# Mutating a minibinder against a HicB family protein

The target was a protein of the HicB family toxin-antitoxin system from Microbacteriaceae, possibly a single domain of it.

Target sequence: MMTFDVVATREGKWWMVTIPALDGLTQARRLSEAGVMAREFIASTLEISVDEVGVHVEVDAVGEVHGIVKTLDAIRAERLRAEALERDATNAASDLAKRLVQQNVPLRDIGTVLGVSHQRAHQLVSR

Starting binder: MEIKVESIERNGKRYVRVTVRDPETGKVLRILMLREDAEEIVDLLRNYTGPPEVPRAVRRFLSR

Computed backbone of the complex, before any changes:
């Protein structure tokens, strides 16, 4: 399977789809259809079956909004960082909860120390 | 400016393919349109404001 990178740009009521590798242009009414149109362009240009063509559709400009790919990448990176920090905090709370159990502190009181419910304290000790 | 227009049928759909070649630079632009959409797309390309410089030859042709 041959895979092509294509770029979708919003123009009026149309998504204009550029296929740079083939100096190509096609269009779709809905963004969900951009891949199908690009595959048909590539298949007809290279004279191969559409089943042999893959595409990766990127949206980089809509009107005055540019750099969408870069912005989306930055958003994803921030979300991954937040998830890692949440895991780190949970692991630290679990470690503390387990040490408190070793000191024979009741789960109800462990929950109070950690500022969580009795049920959540139970979960943290069981990790 | 050299322009080739073709009708293409694939998978039960009718398309129009336009190939534009600039003889001074040798650059080529290829456009594929569903036949049913061709009139609207040609009108749109006359005012195309997108980032690629590739449609410039098409816009110049359409503005005549």
């Amino acid at each position: 399977m041959m895979t092509f990178d294509v770029v979708a740009t919003r123009e009026g009521k149309w998504w204009m789809v550029t296929i740079p590798a083939l100096d190509g242009l096609t269009q779709a009414r809905r963004l969900s259809e951009a891949g199908v149109m690009a595959r048909e362009f590539i298949a007809s240009t290279l004279e191969i079956s559409v089943d042999e063509v893959g595409v990766h559709v990127e949206v980089d400009a809509v009107g005055e909004v540019h750099g969408i790919v870069k912005t989306l990448d930055a958003i994803r990176a921030e979300r991954l960082r937040a998830e890692a920090l949440e895991r780190d905090a949970t692991n630290a709370a679990s470690d503390l909860a387990k040490r408190l159990v070793q000191q024979n502190v009741p789960l109800r009181d462990i929950g109070t120390v950690l500022g969580v419910s009795h049920q959540r304290a139970h979960q943290l000790v069981s990790r | 400016m050299e322009i080739k227009v073709e009708s293409i049928e694939r998978n039960g759909k009718r398309y129009v393919r336009v190939t534009v070649r600039d003889p001074e630079t040798g650059k080529v632009l290829r456009i594929l349109m569903l036949r049913e959409d061709a009139e609207e797309i040609v009108d749109l390309l006359r005012n195309y404001t997108g980032p690629p410089e590739v449609p410039r030859a098409v816009r110049r042709f359409l503005s005549r």

Every structure and binding effect described here was predicted by computer, not measured.

## L to R at position 34

In the starting design, the first baseline, L34 sat on the binder's third strand against target M37. Arginine here seemed inconsequential for predicted binding, and the baseline stayed. R34 still leaned on M37, perhaps using its hydrocarbon stem as leucine would, although binder M33 lost contact with target Q27.

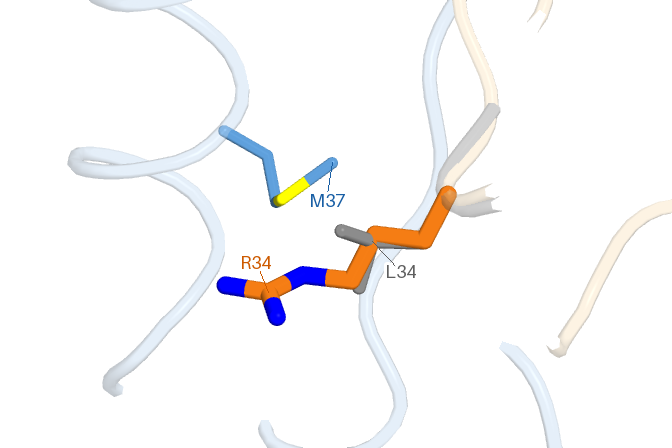
L to R at position 34 beside target M37, with the old side chain gray, the new one orange and the target blue. The close-ups each come from a single predicted structure, whose polar contacts are dashed; the description keeps to bonds found in a majority of the models.

## L to N at position 34, Y to F at position 48

Besides L34, this candidate changed Y48, which lay on the binder's first helix against target E11 and M16. With both mutations present, the predicted hold loosened sharply, and no reliable complex emerged. Asparagine offers little greasy surface to M37 and phenylalanine lacks tyrosine's hydroxyl, so either could have been responsible.

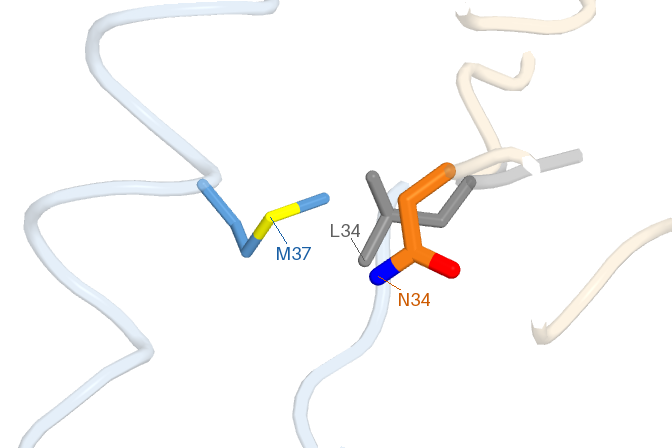
L to N at position 34, near target M37.

## R to D at position 17, L to I at position 29

R17, on the binder's second strand, hydrogen-bonded to the backbone of target S44, while L29, on the third, grazed target D23 and L25. Together the mutations pushed predicted binding far downward.

D17 made no lasting contact, and I29 only brushed D23. Binder R30 traded its hydrogen bond to target L22 for others to F41, S44 and T45. Aspartate cannot replace arginine as a hydrogen bond donor, which may have mattered, but neither mutation was tested alone.

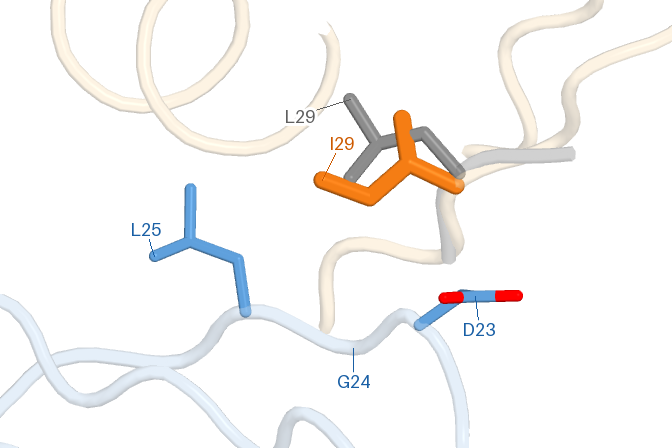
L to I at position 29, with target D23, G24 and L25.

## I to L at position 41

Binder I41, on the first helix, rested against target W14 and Q27. Where leucine replaced it, predicted affinity fell steeply, leaving no trustworthy binding arrangement. The two side chains are equally large and hydrophobic but branch differently, which suggests that shape mattered here.

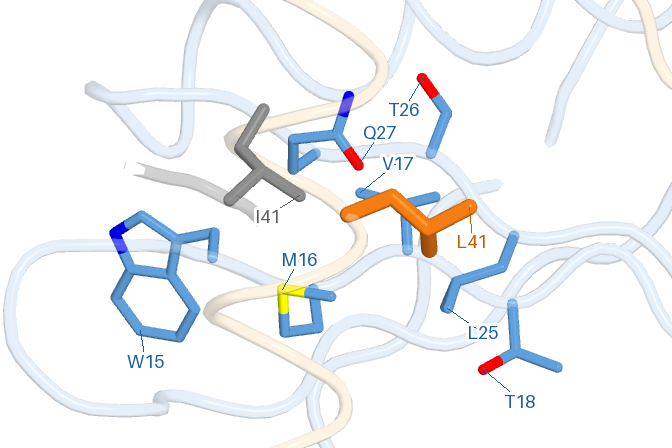
I to L at position 41, laid onto the baseline's pose near target M16, T26 and Q27.

## R to G at position 17, L to K at position 32

This candidate changed R17, the partner of target S44, along with L32 on the binder's third strand. L32 made backbone hydrogen bonds to target L25, T26 and Q27 and nestled against target E40 and F41. The candidate was predicted to bind much more weakly than the baseline, with no dependable pose. Lysine probably suited the aromatic F41 poorly, and glycine may have destabilized the second strand.

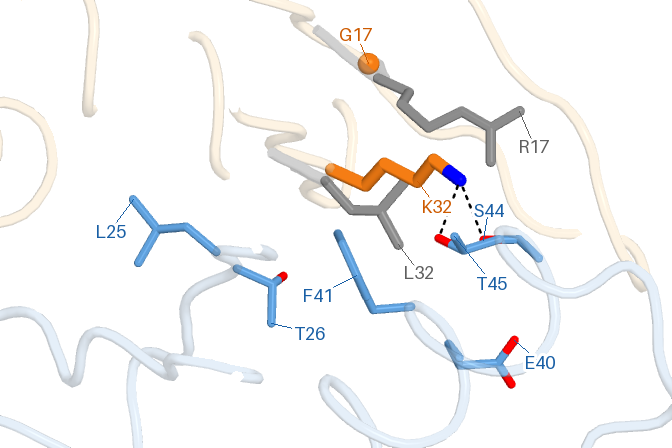
L to K at position 32 and R to G at position 17, with target L25, E40, F41 and S44.

## R to K at position 10, L to V at position 44

R10, on the binder's first strand, formed a salt bridge with target E40, lay against A43 and S44, and hydrogen-bonded to the I48 backbone. Binder L44, on the first helix, touched target E11, W14 and M16. The predicted result was a gain, and both mutations entered the baseline.

K10 only skimmed its neighbours. V44 kept E11 and M16 but left W14, while binder Y48 newly reached target L25. The smaller valine may have let the helix settle differently, though the contacts did not clearly explain the gain.

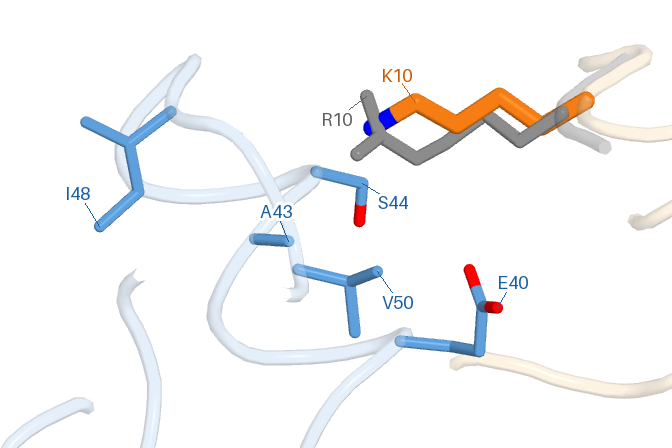
R to K at position 10, with target E40, A43, S44 and I48.

## K to N at position 10, E to W at position 40

Binder K10 lightly touched target E40, A43 and S44. The binder's own E40, on the first helix, lay against target W14. The pair appeared highly unfavorable to predicted binding, and no convincing complex formed. Both mutations removed a charge, including an acid that had formed a salt bridge with target R29 in the starting design.

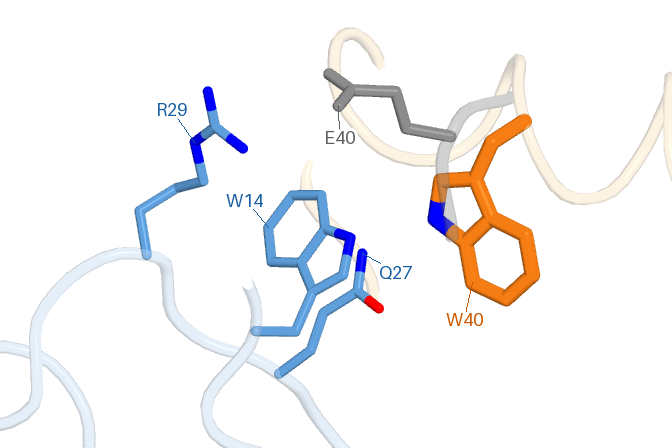
E to W at position 40, with target W14, Q27 and R29.

## V to Y at position 28, R to S at position 30

On the binder's third strand, V28 grazed target D23. R30 paired backbones with target D23 and L25, hydrogen-bonded to the L22 backbone and lay against F41. With these mutations, the modelled grip weakened drastically and the pose became uncertain. Serine was probably too short to do arginine's work, though the bulky tyrosine could also have interfered.

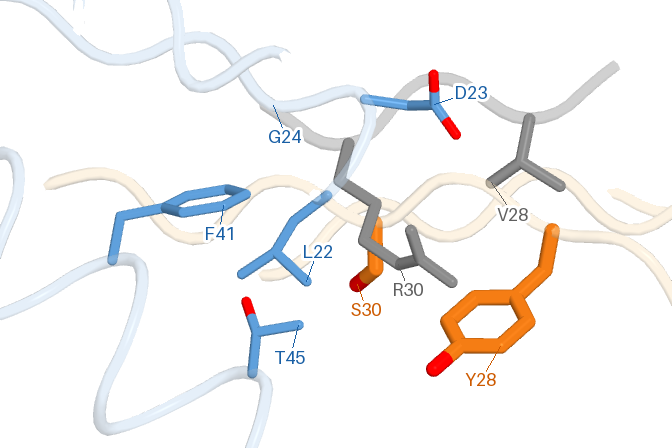
R to S at position 30 and V to Y at position 28, laid onto the baseline's pose near target L22, D23 and F41.

## D to V at position 37, I to Q at position 41

Both binder residues faced target W14 from the first helix, and I41 also touched Q27. The mutations drove predicted binding a long way down.

V37 contacted W14 and Q27, while Q41 touched W14 and hydrogen-bonded to the target's E11 backbone. Binder L34 gained contacts with W14 and Q27, but binder E40 lost W14. The new contacts apparently did not compensate, perhaps because isoleucine's fit was gone again.

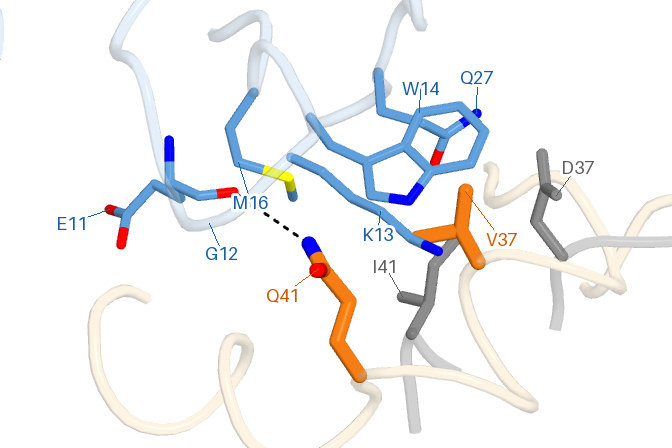
I to Q at position 41 and D to V at position 37 near target E11, W14 and Q27, with the old binder laid onto the new pose.

## L to E at position 29, E to Q at position 40

Binder L29 brushed target D23, and binder E40 rested on target W14. Where both were replaced, predicted affinity plunged, and no credible pose remained. The new glutamate may have repelled D23, while glutamine kept the shape of E40 but gave up its charge.

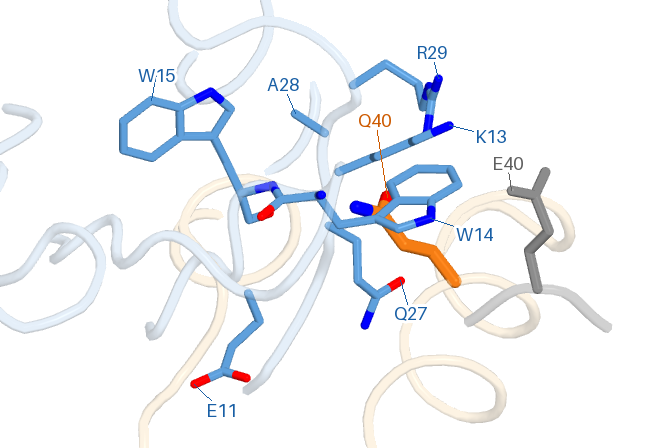
E to Q at position 40, laid onto the baseline's pose near target K13, W14 and R29.

## R to M at position 30, E to V at position 40

Binder R30 engaged target L22, D23, L25 and F41, and binder E40 met target W14. This candidate was computed to bind far more weakly than the baseline and could not be placed reliably. Methionine is long but cannot donate arginine's side-chain hydrogen bonds, and valine has no charge, so both were plausible causes.

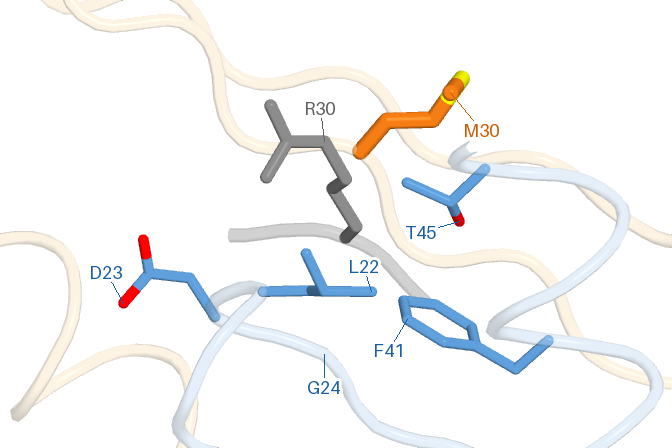
R to M at position 30, laid onto the baseline's pose near target L22, D23 and F41.

## L to V at position 32, D to K at position 37

Binder L32 made backbone bonds to target L25 and T26 and touched F41, while binder D37 lay against target W14. The prediction was a heavy loss relative to the baseline, without a well-defined complex. Valine may have fallen short of F41, or the reversed charge may have been unwelcome near W14.

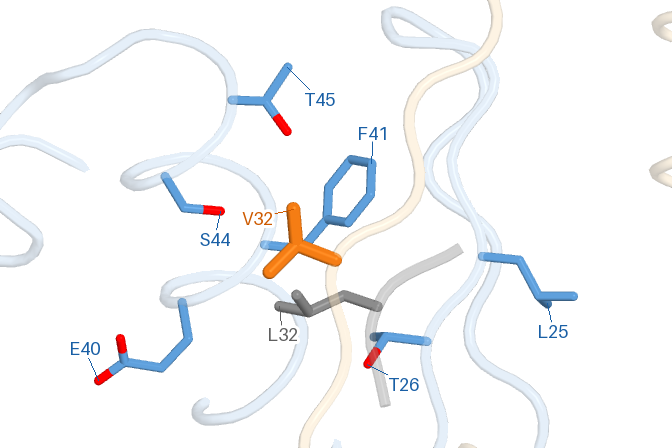
L to V at position 32, laid onto the baseline's pose near target L25, T26 and F41.

## I to V at position 31

I31, on the binder's third strand, sat against target L25. Valine here seemed unfavorable to predicted binding. V31 still touched L25, but binder V44 lost target E11. Removing one carbon probably left the hydrophobic packing less snug.

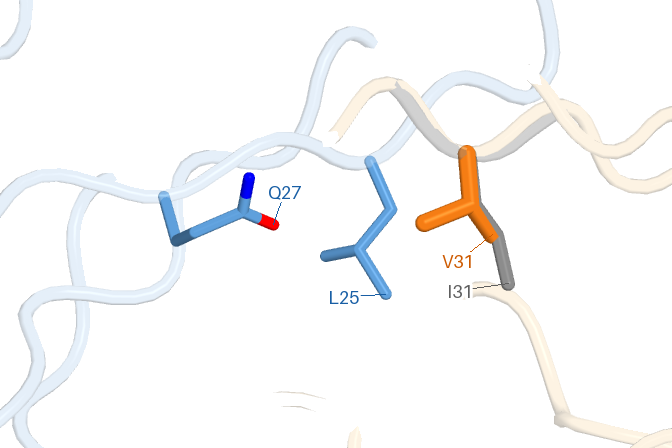
I to V at position 31, with target L25 and Q27.

## E to Y at position 40

Binder E40, the neighbour of target W14, was now changed alone. With tyrosine present, the predicted hold slackened greatly and no reliable pose was found. Every replacement tried here had removed the negative charge, so the acid likely complemented the target's nearby K13 and R29, even though this baseline showed no steady salt bridge to them.

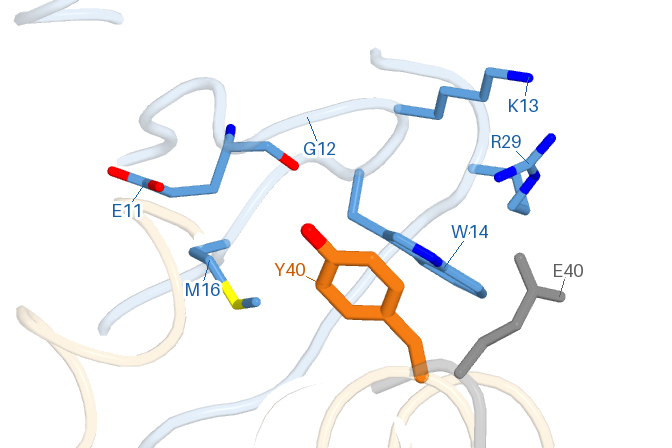
E to Y at position 40, laid onto the baseline's pose near target K13, W14 and R29.

## P to S at position 51

P51, in the loop after the binder's first helix, had no persistent target contact in this baseline. Serine pushed predicted binding upward and was carried forward. S51 made no lasting contact either, so the contacts did not explain the gain. A more flexible loop is one possibility.

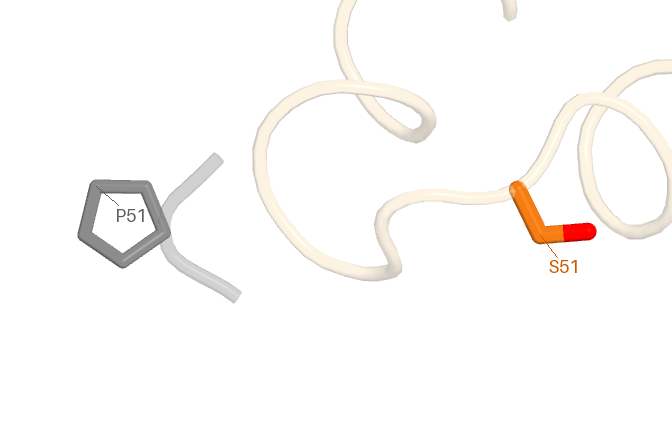
P to S at position 51, with the old binder laid onto the new pose and no target residue close enough to draw.

## K to R at position 10, N to R at position 11

Binder K10 skimmed target A43 and S44, while N11, in the adjoining loop, had no stable partner in this baseline. Where both became arginine, predicted affinity climbed, and this candidate became the baseline.

Each arginine formed a salt bridge with target E40. R10 also lay against A43 and S44, and R11 against V50. Their long side chains probably supplied charge pairing and packing together, although their separate shares were unknown.

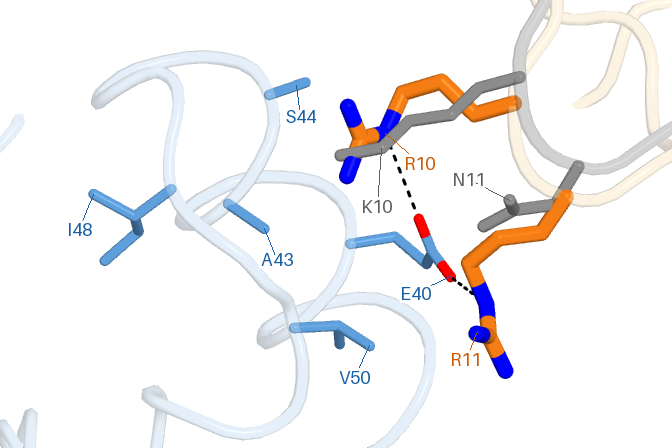
K to R at position 10 and N to R at position 11, with target E40, A43, S44 and V50.

## What the predictions favor

That last candidate was the best overall, with a confidently modelled interface and much stronger predicted binding than the start. It carried N to R at position 11, L to V at position 44 and P to S at position 51, with position 10 back to arginine.

Final binder: MEIKVESIERRGKRYVRVTVRDPETGKVLRILMLREDAEEIVDVLRNYTGSPEVPRAVRRFLSR

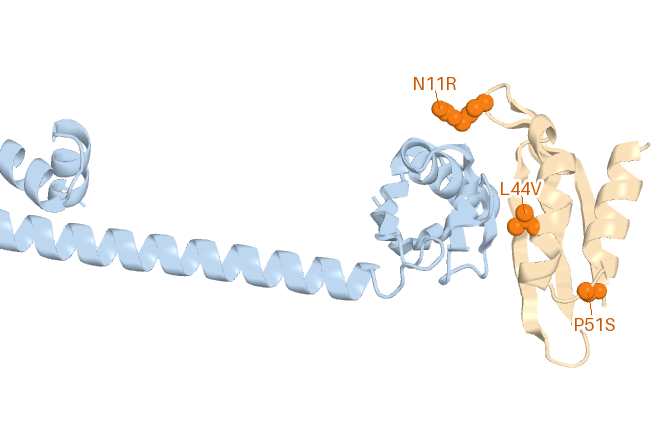
The final complex, with the target pale blue, the binder pale orange and the side chains that differ from the start as orange spheres.

The predictions favor a binder strand, positions 30 to 32, paired with the target's backbone from D23 to Q27. They favor isoleucine at 31 against target L25 and, on the evidence of paired mutations, arginine at 30 and leucine at 32 against target F41. Position 34 accepts leucine or arginine beside target M37.

On the binder's helix, they favor isoleucine at 41 against target W14 and Q27, and glutamate at 40, which in the final model paired with target K13 and R29. The best design also has D37 on target W14, and V44 and Y48 against target E11 and M16. Arginines at 10 and 11 suit the target's E40, and serine is preferred to proline at 51.

The predictions argue against removing the acid at 40, reshaping 41 or shrinking 31. Replacing R17, R30, L32 or D37 also looks risky, though each was only changed alongside another residue.